# A helical minibinder against a phosphoribosyltransferase

The target, a phosphoribosyltransferase: MNWKIECDALFDPEWFTISQMIMEVSQPFREAHGVPRGGVKLGNLLKQYGTKKEEDPICIIDDVLTTGGSMIEYAETEFENENVIGWVVFARTQLPQWVDALFRMPYIDEEGRIVKMIGINS

The starting binder, 64 residues long: NDAVEEVLEENEEKLVRLLRKQLEKHGGDSEVYIELTKLFKRIMKIFKKWIEEFEEEVEERKKQ

The site combines a nonpolar surface, including target Trp3, Phe90, Phe103, Met105 and Pro106, with the acidic target residues Glu6, Glu14 and Glu24. The binder lays two helices across it. All complexes here are modeled, and all binding outcomes are predicted from them rather than measured. Each round alters the reference, the best design so far.

## Round 1

The binder is altered by Leu15Gln, Ile46Arg and Glu53Arg, and its predicted grip loosens greatly. In the reference, binder Leu15 rests on target Phe103, and binder Ile46 on target Trp3, Glu6 and Phe90. Polar replacements plausibly suit these largely aromatic surfaces poorly, but the variant cannot be placed reliably.

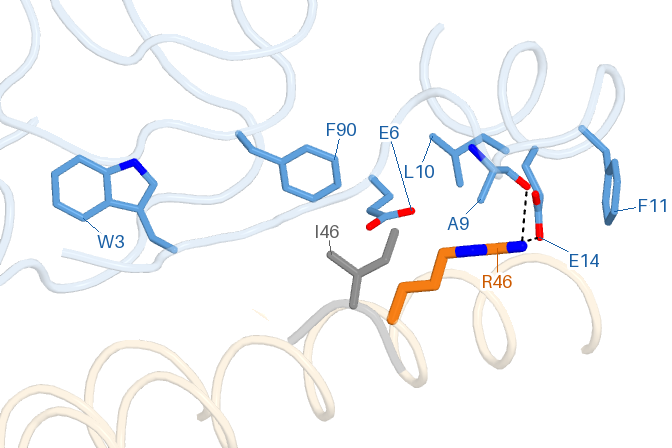
Ile46Arg near target Trp3, Glu6 and Phe90, with the old side chain gray, the new orange and target residues blue. Dashes in these pictures mark polar contacts in a single prediction; only those that persist from model to model count as bonds in the text.

## Round 2

Together, Val7Leu, Asn11Phe and Glu53Asp decrease predicted affinity. Binder Phe11 reaches target Ile118 and Ile120, but its ring cannot reproduce the asparagine's hydrogen bond to the target Arg104 backbone. Binder Leu7 loses target Pro106, and the whole binder shifts, obscuring individual effects.

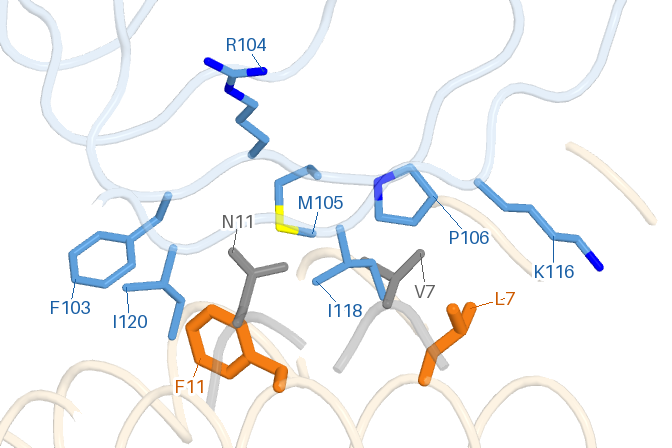
Val7Leu and Asn11Phe near target Phe103, Arg104, Pro106 and Ile118.

## Round 3

The variant carrying Leu19Gln and Leu36Ala is predicted to associate far less readily than the reference. Both leucines only graze the target, and no dependable arrangement emerges without them. Contacts do not explain the loss; the leucines may support the binder's own fold.

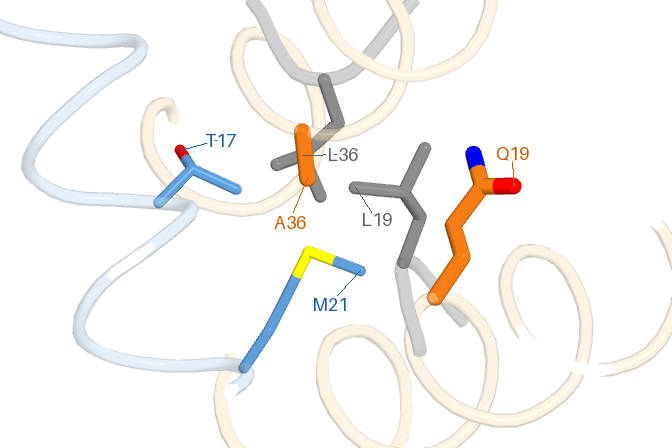
Leu36Ala and Leu19Gln near target Thr17 and Met21.

## Round 4

Relative to the reference, Glu6Gly and Leu18Phe make the modeled interaction weaker. Binder Phe18 spreads beyond target Met21 to Thr17, Gln20 and Glu24, but the salt bridge from binder Lys25 to target Glu24 disappears. The glycine nearly abandons target Ile118 and may also destabilize the binder's first helix.

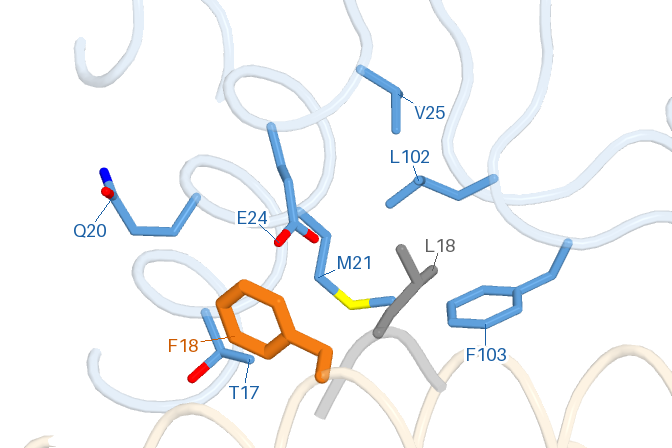
Leu18Phe near target Thr17, Gln20, Met21 and Glu24.

## Round 5

Predicted affinity for the variant with Leu19Phe and Lys49Gln goes down. Binder Phe19 settles against target Met21, while binder Gln49 merely brushes the target's N-terminal region. Losses elsewhere, including binder Ile51 against target Pro106, may outweigh these additions.

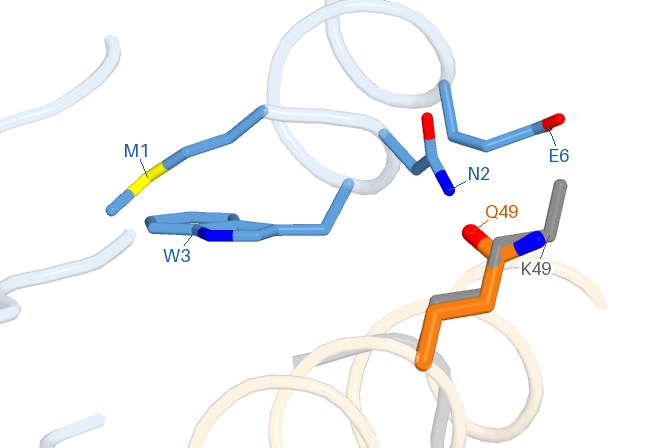
Lys49Gln near target Asn2, Trp3 and Glu6.

## Round 6

The binder receives Leu18Trp and Trp50Tyr, and its computed grip loosens. Both add hydrogen bonds: binder Trp18 to target Glu24, and binder Tyr50 to the target Pro106 backbone. However, binder Glu10 loses target Ile118 and Gly119, suggesting a cost along the first helix.

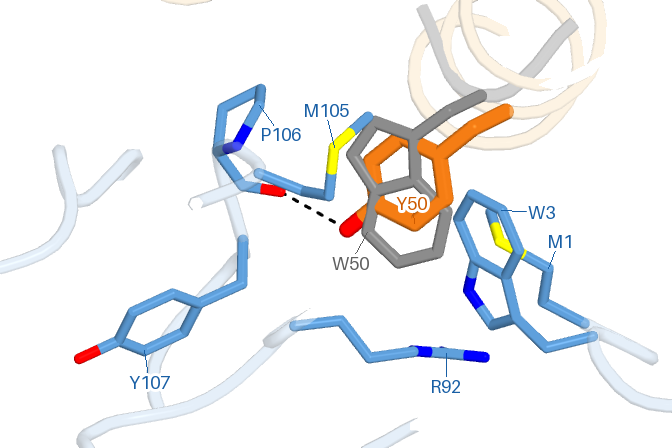
Trp50Tyr near target Trp3, Arg92, Met105 and Pro106.

## Round 7

Within the binder, Val7Ser, Lys14Arg and Trp50Tyr greatly increase predicted affinity. Binder Tyr50 retains the tryptophan's packing against target Trp3, Arg92 and Met105, while its hydroxyl allows a hydrogen bond to the target Pro106 backbone. The smaller binder Ser7 keeps target Pro106 but leaves Ile118, and binder Arg14 preserves the bond to the target Leu102 backbone. Binder Lys45 gains a salt bridge with target Glu6.

The tyrosine makes the same contacts in round 6, so the accompanying substitutions evidently matter. All three carry forward in the new reference.

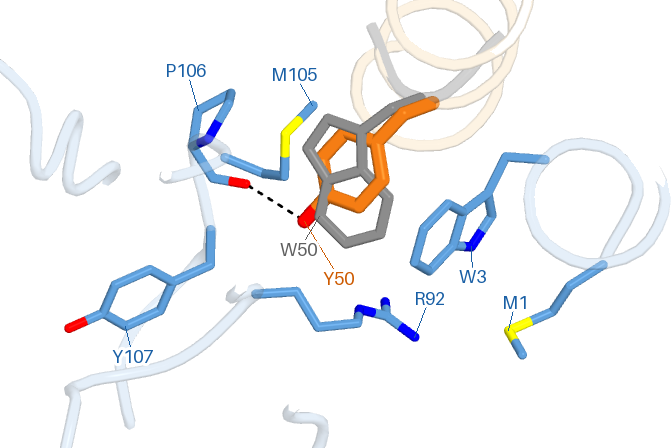
Trp50Tyr with target Trp3, Arg92, Met105 and Pro106.

## Round 8

With Ile34Lys, Arg42Lys and Glu53Asp, the binder is expected to associate about as readily as the reference, which stays. Binder Lys42 keeps the arginine's salt bridge to target Glu14 and bond to the target Ala9 backbone, suggesting that either cation serves. The shorter binder Asp53 loses hydrogen bonds to the backbone of target Asn2 and Trp3. Binder position 34 makes no lasting contact.

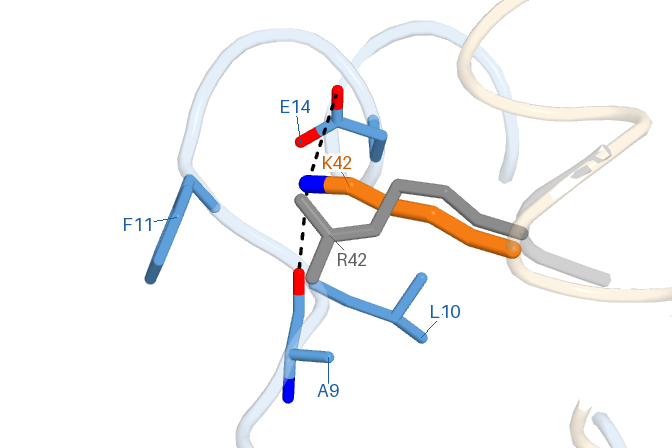
Arg42Lys near target Ala9, Leu10, Phe11 and Glu14.

## Round 9

Lys49Tyr, Phe54Trp and Glu57Phe make the predicted interaction neither appreciably stronger nor weaker, and the reference stands. Binder Tyr49 adds target Glu6, and binder Phe57 keeps target Ile108. Binder Trp54 bonds to the target Pro106 backbone but gives up target Tyr107 and Ile114. The added rings appear mainly to exchange contacts.

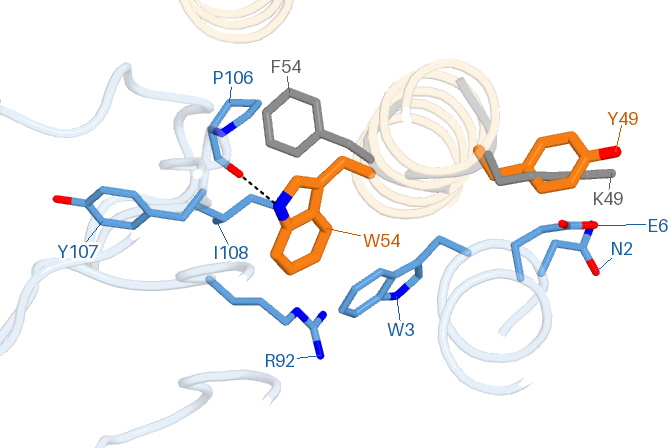
Phe54Trp and Lys49Tyr near target Trp3, Glu6, Pro106 and Ile108.

## Round 10

With Glu31Lys and Glu53Asp, predicted affinity goes down. Binder Asp53 again loses the bonds to target Asn2 and Trp3, and binder Lys45 loses target Glu6. Round 8 tolerates similar losses, so the charge reversal at binder position 31 may contribute despite lying outside the interface.

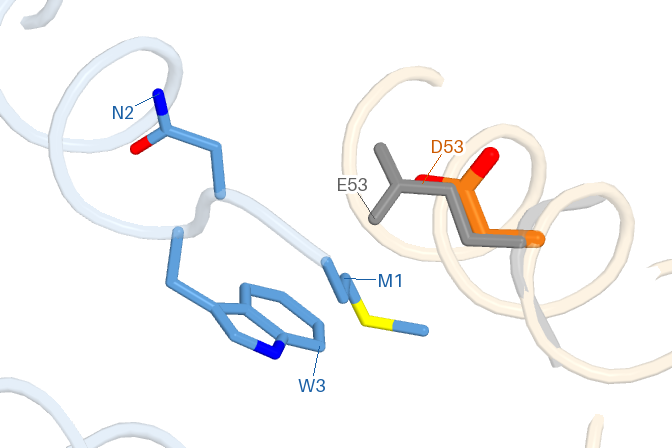
Glu53Asp near target Met1, Asn2 and Trp3.

## Round 11

The binder is altered by Leu18Trp, Leu39His and Glu53Trp, and its modeled grip loosens sharply. Binder Trp18 and His39 form hydrogen bonds to target Glu24 and Thr17, respectively, but binder Trp53 forfeits the glutamate's backbone bonds. Every variant with an aromatic residue at binder position 18 has now fared worse, hinting at excess bulk, although none isolates that substitution.

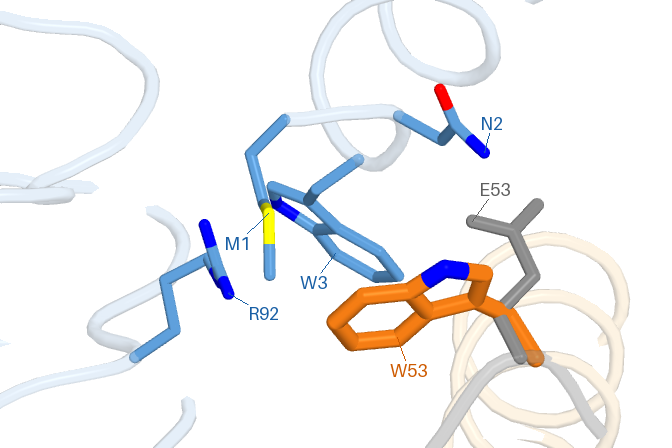
Glu53Trp near target Met1, Asn2, Trp3 and Arg92.

## Round 12

Glu35Ile and Ile51Asn leave predicted affinity essentially unaltered, and neither is retained. Binder Ile35 gains a nonpolar contact with target Pro13, while binder Asn51 only skims target Pro106, where isoleucine packs. Gain and loss may cancel.

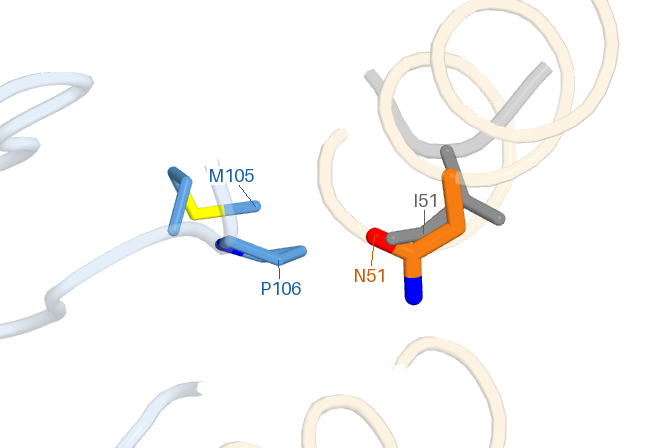
Ile51Asn near target Met105 and Pro106.

## Round 13

The variant bearing Leu39Met, Phe47Val and Glu57Lys is predicted to associate much less readily. Binder Phe47 spans target Phe90, Phe103 and Met105, whereas valine reaches only the methionine. Lost aromatic packing is a plausible cause, though not an isolated one. Binder Met39 keeps the leucine's partners, and binder Lys57 turns from target Ile108 to Trp3.

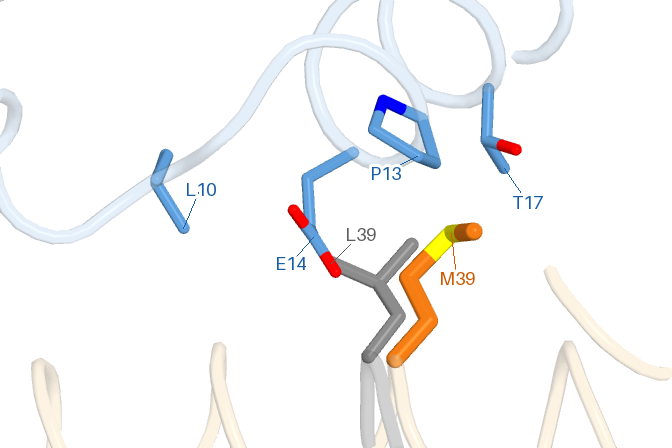
Leu39Met near target Glu14 and Thr17.

## Round 14

Relative to the reference, Ala3Ile and Phe54Val make the predicted interaction stronger. Binder Ile3 extends beyond target Lys116 to the nonpolar Ile114 and Val115. Binder Val54 relinquishes target Pro106 and Tyr107 but keeps Ile108 and Ile114. Binder Val4 also meets target Ile114, and binder Glu10 pairs with target Lys116.

Enlarging one side chain while shrinking the other may fit this stretch of the target better. Both carry forward in the new reference.

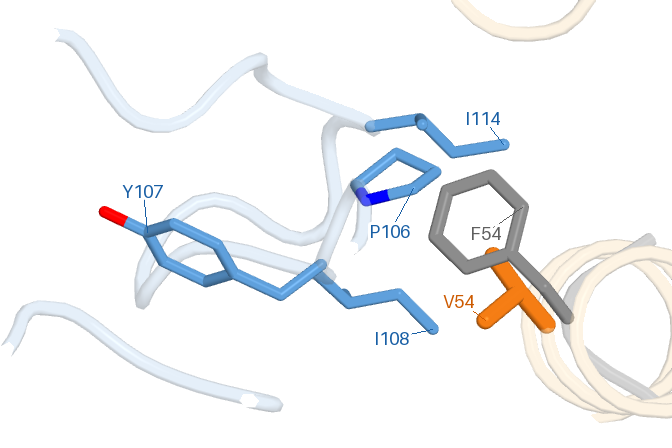
Phe54Val near target Pro106, Tyr107, Ile108 and Ile114.

## Round 15

With Arg14Lys, Gln22Glu and Val58Ala, predicted affinity stays about the same, and the reference is kept. Binder Lys14 holds the target Leu102 backbone but loses Ser122. Binder Glu22 brings like charge near target Glu24, and binder Ala58 loses target Ile108. A new bond from binder Arg61 to the target Asp109 backbone may partly compensate.

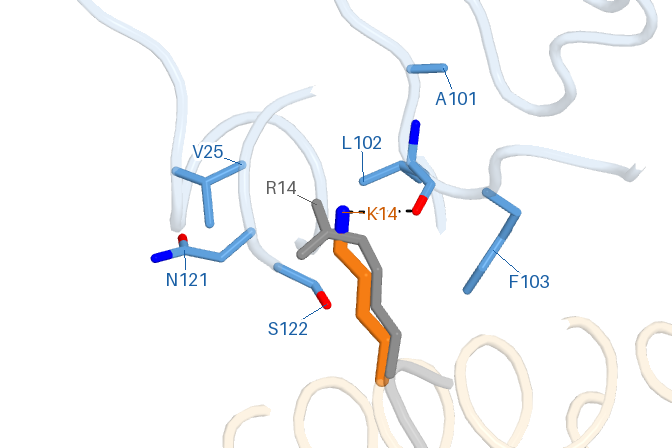
Arg14Lys near target Leu102, Phe103 and Ser122.

## Round 16

The binder receives Arg17Glu, Glu53Asp and Glu57Arg, and its predicted grip loosens. Binder Glu17 cannot donate the arginine's hydrogen bond to the target Ser122 backbone, and binder Asp53 withdraws from target Trp3. Binder Arg57 reaches that tryptophan, apparently without making up the difference.

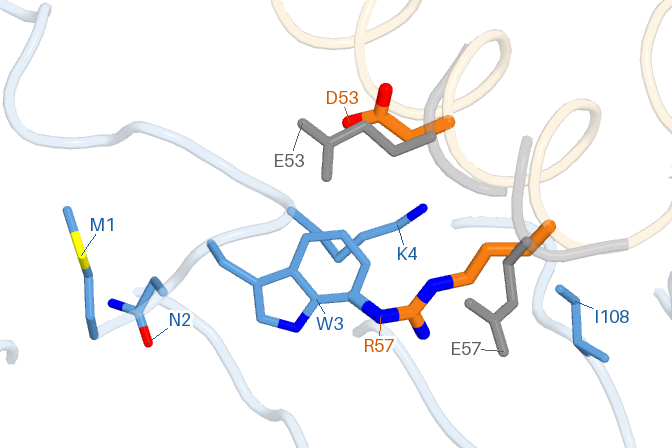
Glu53Asp and Glu57Arg near target Trp3, Lys4 and Ile108.

## The resulting design

The best design comes from round 14: NDIVEESLEENEERLVRLLRKQLEKHGGDSEVYIELTKLFKRIMKIFKKYIEEVEEEVEERKKQ

It carries Ala3Ile, Val7Ser, Lys14Arg, Trp50Tyr and Phe54Val. Its interface is modeled with confidence, and its predicted binding is far better than at the start.

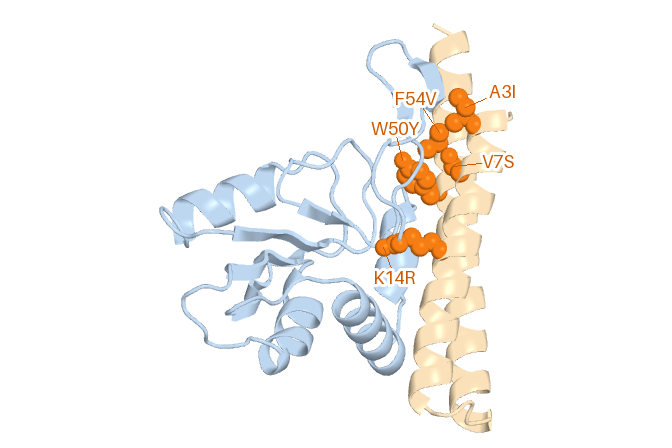
The final complex, with the target pale blue, the binder pale orange and substituted side chains as orange spheres.

## What the target asks of a binder

The predictions favor a nonpolar center: binder Leu15, Ile43, Ile46 and an aromatic Phe47, together covering target Trp3, Phe90, Phe103 and Met105. Branched aliphatic residues at binder positions 3, 4, 54 and 58 suit the patch around target Ile108 and Ile114.

Around these, the favored design bonds to the target backbone through binder Asn11, Arg14, Arg17 and Tyr50, the tyrosine succeeding in company with Ser7 and Arg14. Cations at binder positions 25, 42 and 45 meet target Glu24, Glu14 and Glu6, while binder Glu6 and Glu10 meet target Lys116.

The predictions disfavor variants with polar or smaller residues in the center, rings at binder positions 11 or 18, or replacements for binder Leu19 and Leu36. No variant replacing binder Glu53 improves on its reference. Because the substitutions come in groups, each positional preference remains an inference.